# Designing a nanobody against a DUF4426 protein

The target is a DUF4426 domain-containing protein from Gammaproteobacteria.

Target sequence: MNPAPVTRKLAGVMLALVLCQFGQAEQSVEVGGYTVHYSVVPSTFLQPSVAARHNIVRANNRAVITIAARHERSMKPPSQISGSFTNLLSQKIALEFKQIVEGDARYFIAAFLYTSEEPLTFRIQLHLADGPKSVTFKQAVYAL

Starting nanobody, numbered sequentially along its chain: EVQLVESGGGLVQAGGSLRLSCVASGITFDLFDMAWYRQPPGNERDWVATIFLIITNYADSVKGRFTVSRDNAKNTLYLQMNSLEPEDTATYYCWDKSRKIWGQGTLVTVSS

All structures and effects on binding described here are computed, not measured.

## Positions 30 and 55 in CDR1 and CDR2

The first candidate changes the nanobody's Asp30 to Val in CDR1. The starting design cannot be placed reliably on the target, so Asp30 has no defined partners. The calculation disfavors the substitution, and the starting design remains the parent sequence. With the placement still uncertain, no contact explains why.

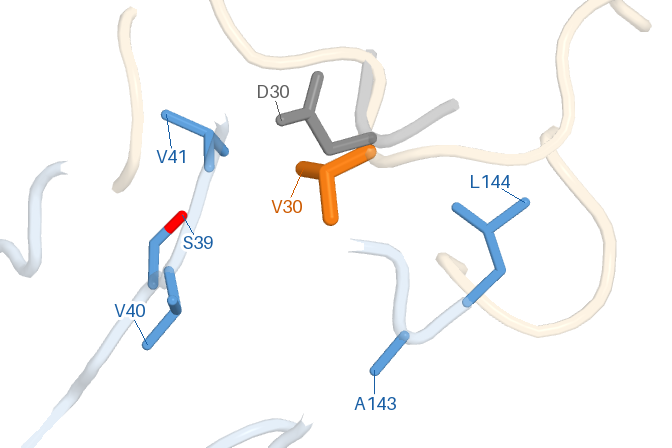
Asp30 to Val, with the old binder overlaid on the new pose (old side chain gray, new orange), near target Ser39, Val40, Val41, Ala143 and Leu144 (blue). Dashes in these pictures mark polar contacts in a single prediction; only those that persist from model to model count as bonds in the text.

The next candidate pairs Asp30 to Gly with Ile55 to Val in CDR2, again with no earlier contacts to consult. Predicted binding is far stronger, and this becomes the parent sequence. In a now credible complex, Val55 rests against the target's Val41 while Gly30 grazes its Ala105. Removing charge or bulk may let the loops settle, but neither substitution can be credited alone.

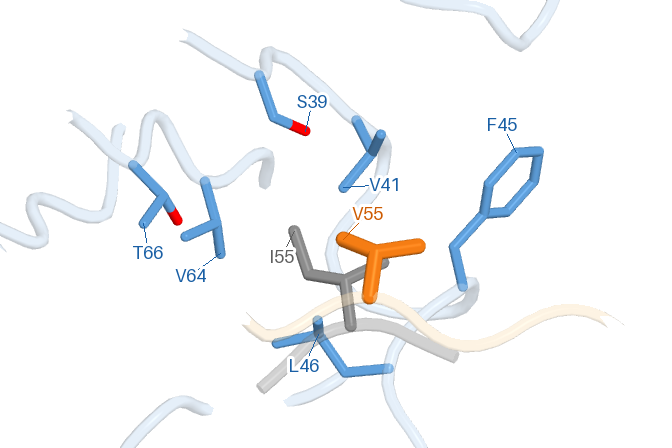
Ile55 to Val, with target Ser39, Val41, Phe45, Leu46, Val64 and Thr66.

## Along CDR2

Asn57 to Arg replaces a binder residue that has no consistent contact with the target. The modelled interface deteriorates, so Asn57 stays. Arg57 forms a salt bridge with the target's Glu26 and lies against its Phe45, but the nanobody shifts. Among other changes, binder Phe32 trades target Ala105 and Tyr107 for His37 and Arg70. The rearrangement may cost more than the salt bridge supplies.

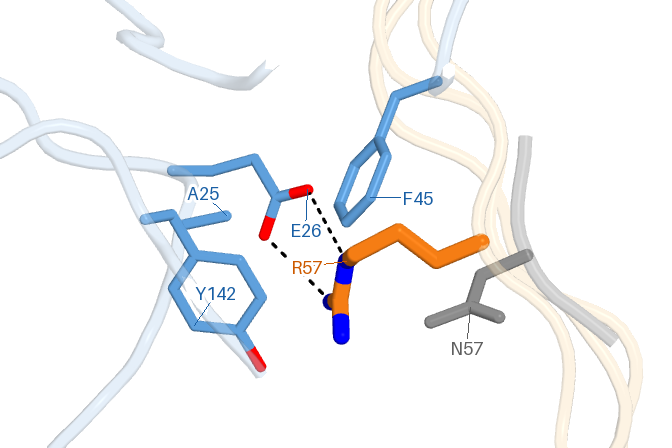
Asn57 to Arg, with target Ala25, Glu26, Phe45 and Tyr142.

Leu53 to Phe is combined with Tyr58 to Ala. Leu53 nestles among the target's His37, Tyr38, Ser39, Thr66 and Tyr107, and Tyr58 hydrogen-bonds to target Gln47. This candidate is expected to be a far weaker binder and is dropped. No reliable complex emerges. A rigid ring may crowd the leucine's site, although the lost hydrogen bond could also matter.

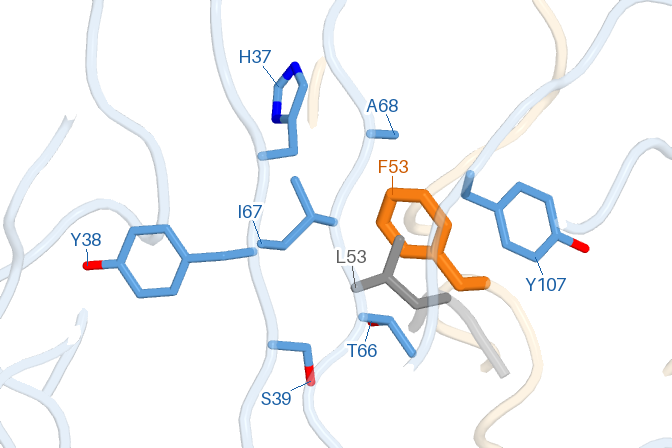
Leu53 to Phe, with target His37, Tyr38, Ser39, Thr66 and Tyr107.

## CDR1 and neighboring CDR3

Asp33 to Thr and Lys97 to Thr remove two charges near the target's Glu26. Asp33 lies against it despite their shared negative charge, while Lys97 only brushes it. The pair is strongly disfavored by the calculation and is discarded. The nanobody loses its defined placement, so any relief of repulsion is presumably outweighed by some other role of these residues.

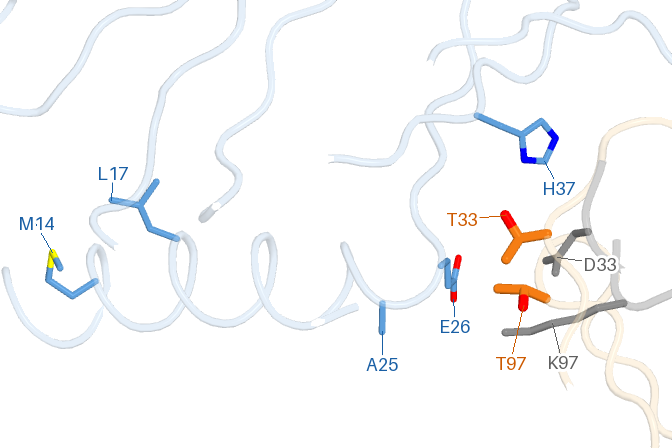
Asp33 to Thr and Lys97 to Thr, with target Ala25, Glu26 and His37.

Leu31 to Arg alters a CDR1 residue with no lasting target partner. It is predicted to diminish binding greatly, and Leu31 is retained. The complex becomes uncertain. Contacts offer no explanation, though an effect on loop shape is possible.

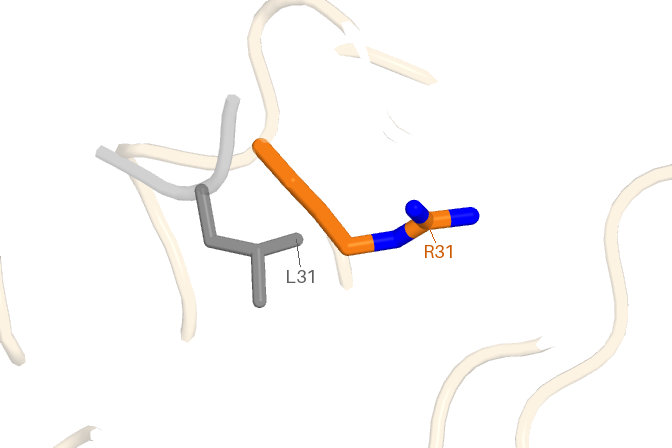
Leu31 to Arg, with no target residue close enough to be drawn.

## CDR2 and CDR3 near target residues 37 to 41

Val55 to Gly removes the side chain that meets the target's Val41. Predicted binding is weaker, leaving the parent sequence unchanged. Gly55 only skims target Phe45 and Leu46, and the nanobody moves. Its Asp33 gains hydrogen bonds to target Gln27 and Ser39, while its Phe32 leaves target Ala68, Ala105 and Tyr107 for His37. Valine's nonpolar contact probably helps hold the orientation.

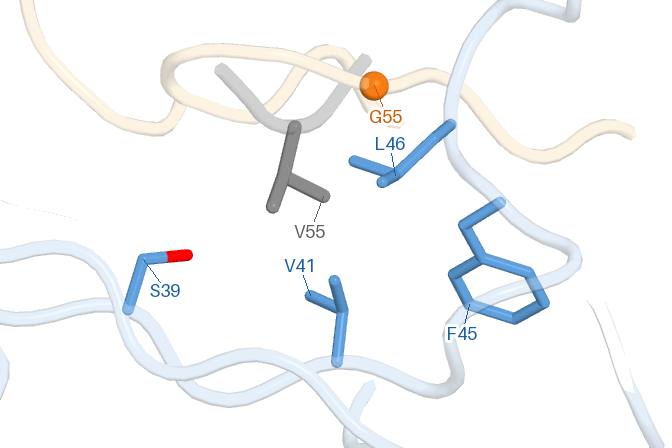
Val55 to Gly, with target Ser39, Val41, Phe45 and Leu46.

In CDR3, Ser98 to Lys lengthens a residue that lightly touches the target's His37 and Arg70. The modelled interface deteriorates sharply, and Ser98 stays. There is no dependable structure to inspect, but a long, positive side chain may be poorly tolerated beside that arginine.

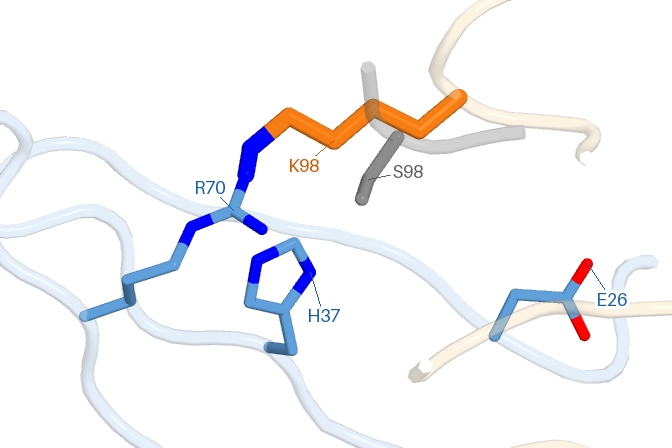
Ser98 to Lys, with target Glu26, His37 and Arg70.

Phe52 to His changes a CDR2 ring that sits against the target's Glu26, His37, Tyr38 and Ser39. The substitution is predicted to boost binding and joins Gly30 and Val55 in the parent sequence. His52 exchanges that packing for a hydrogen bond to target Gln27, and binder Phe32 gains contact with target His37. A smaller ring capable of hydrogen bonding plausibly suits this polar neighborhood.

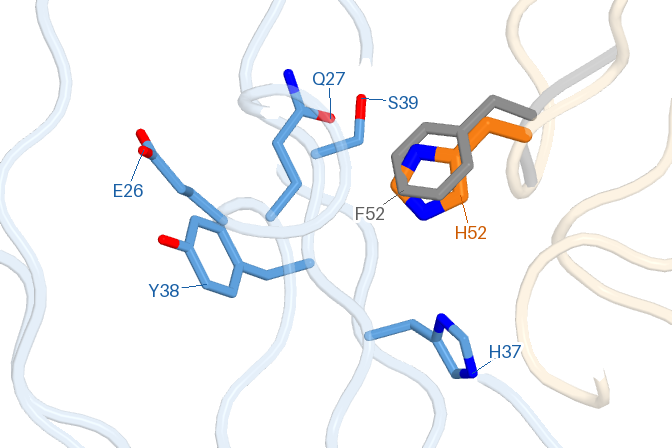
Phe52 to His, with target Glu26, Gln27, His37, Tyr38 and Ser39.

The next candidate carries Leu53 to Tyr and Tyr58 to Phe. Leu53 now contacts the target's His37, Tyr38, Ser39 and Thr66, while Tyr58 just reaches target Gln47. Predicted binding is much weaker, and neither substitution is kept. The nanobody has no convincing placement. Both aromatic replacements suggest limited room at position 53, but each comes with a change at 58, so the cause is unresolved.

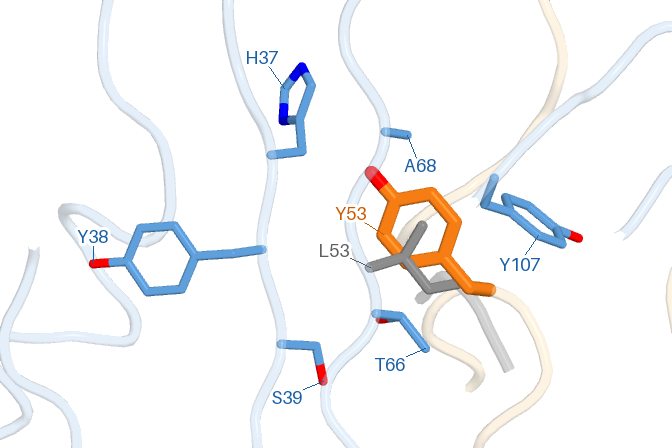
Leu53 to Tyr, with target His37, Tyr38, Ser39, Thr66, Ala68 and Tyr107.

## The CDR1 rings and nearby loop positions

Phe29 to Tyr accompanies Ile54 to Leu. Phe29 lies along the target loop from Ser74 to Pro77 and against target Asp104, with which it forms a backbone hydrogen bond. Ile54 contacts the target's Leu46, Val50, Tyr107 and Ile109. Predicted binding is about the same, so the parent sequence stands. Tyr29 keeps the ring's contacts and adds a hydrogen bond to the backbone of target Ser74, and binder Asp33 settles against target His37. Leu54, however, loses target Tyr107 and Ile109. These effects may cancel, or each may be small.

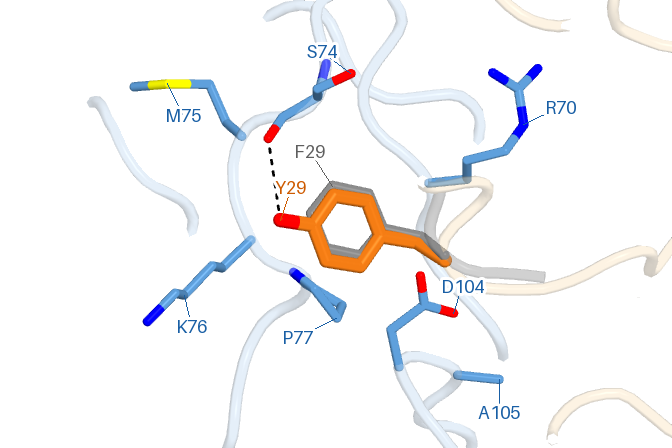
Phe29 to Tyr, with target Arg70, Ser74 to Pro77, Asp104 and Ala105.

Phe32 to Met replaces a ring resting on the target's His37, Ala68 and Tyr107. The calculation disfavors it, and Phe32 remains. Met32 has the same partners, and binder His52 even gains a hydrogen bond to target His37, so the contacts do not explain the result. A flat, rigid ring may fit better than a flexible chain.

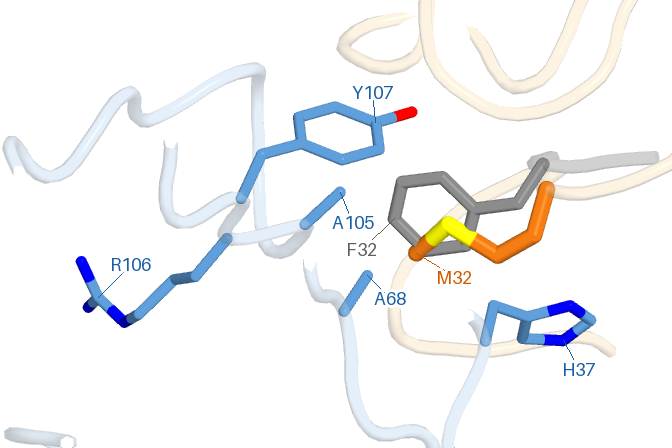
Phe32 to Met, with target His37, Ala68 and Tyr107.

Phe32 to His alters the same ring, this time alongside Val55 to Gly, which removes the side chain touching target Val41. A far weaker binder is expected, and both substitutions are set aside. No trustworthy complex results. Histidine may be too polar here, but Gly55 is already disfavored in an earlier parent sequence, so their shares cannot be separated.

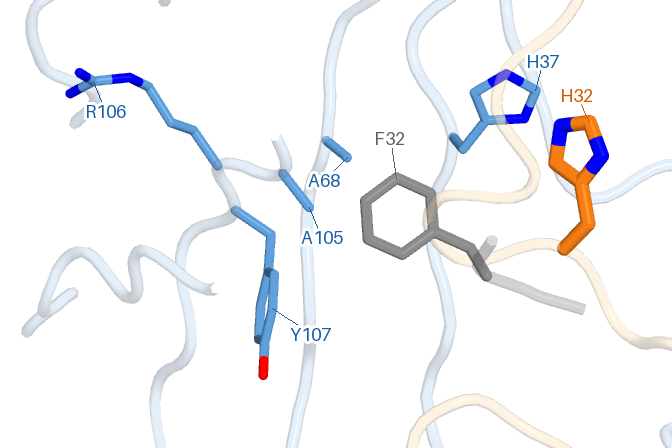
Phe32 to His, with target His37, Ala68 and Tyr107.

Asp33 to Leu comes with Arg99 to Tyr in CDR3. Asp33 makes glancing contact with target His37, while Arg99 presses against the similarly charged target Arg70. The modelled interface deteriorates, and the parent sequence is retained. Tyr99 lies against Arg70 and hydrogen-bonds to it, and the backbone of binder Gly30 also bonds to that arginine. Leu33 merely grazes target Glu26, and binder Leu53 loses target Ser39. That lost packing may contribute, but the contacts give no clear explanation.

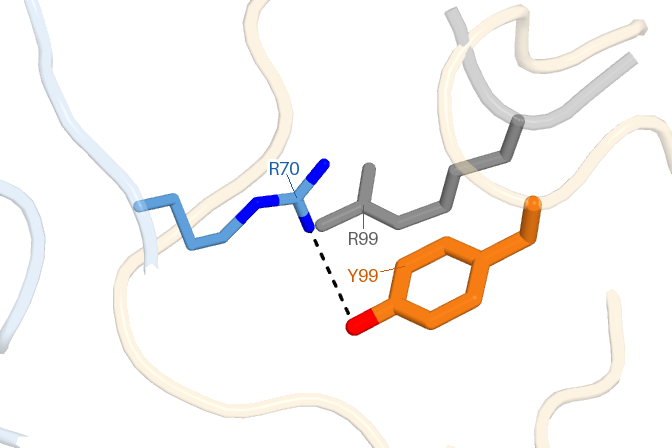
Arg99 to Tyr, with target Arg70.

Phe29 to Tyr is also tested alone, at the ring's site against target Ser74 to Pro77 and Asp104. The calculation shows no real preference, so Phe29 stays. Tyr29 again hydrogen-bonds to the backbone of target Ser74, and it also meets target Arg70. The new bond may only repay the cost of taking the hydroxyl out of water.

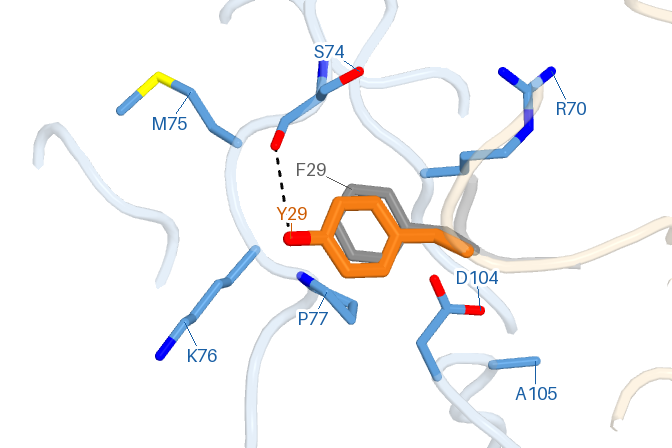
Phe29 to Tyr alone, with target Arg70, Ser74 to Pro77, Asp104 and Ala105.

## The whole interface

The best design carries Asp30 to Gly, Phe52 to His and Ile55 to Val. It is predicted to bind far more strongly than the starting nanobody, although its interface is modelled with only moderate confidence.

Final sequence: EVQLVESGGGLVQAGGSLRLSCVASGITFGLFDMAWYRQPPGNERDWVATIHLIVTNYADSVKGRFTVSRDNAKNTLYLQMNSLEPEDTATYYCWDKSRKIWGQGTLVTVSS

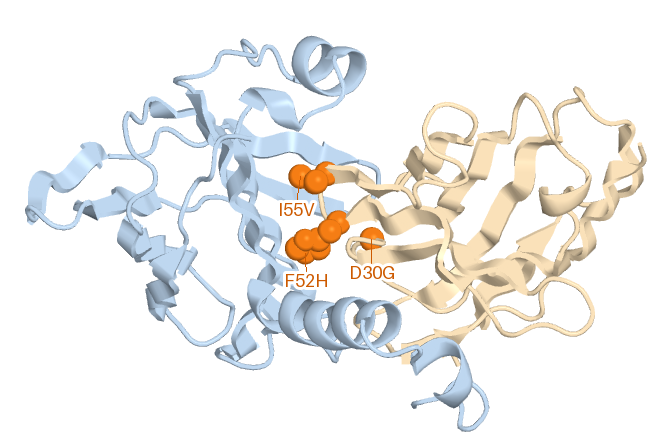
The final complex, with the target pale blue, the binder pale orange and the side chains that differ from the start as orange spheres.

The predictions favor a binder with nonpolar side chains in CDR2: Leu53 against target residues 37 to 39 and Thr66, Ile54 against target Leu46, Val50, Tyr107 and Ile109, and Val55 against target Val41. In CDR1 they favor Phe32 over the target's His37, Ala68 and Tyr107, and they accept either Phe or Tyr at 29 along its Ser74 to Pro77 loop. Gly30 is favored in combination with Val55.

Polar contacts complete the modelled interface. Binder His52 hydrogen-bonds to target Gln27, Ser98 to target Arg70, and the untested framework residue Asn72 to target Glu102.

The calculations argue against Arg at binder position 31 or 57, Lys at 98, Met at 32 and Gly at 55. Aromatic rings at 53 also look unfavorable, though they are tested only in pairs. On this surface, an added salt bridge or hydrogen bond does not ensure stronger predicted binding, particularly when the packing of binder Phe32 or Leu53 is disturbed.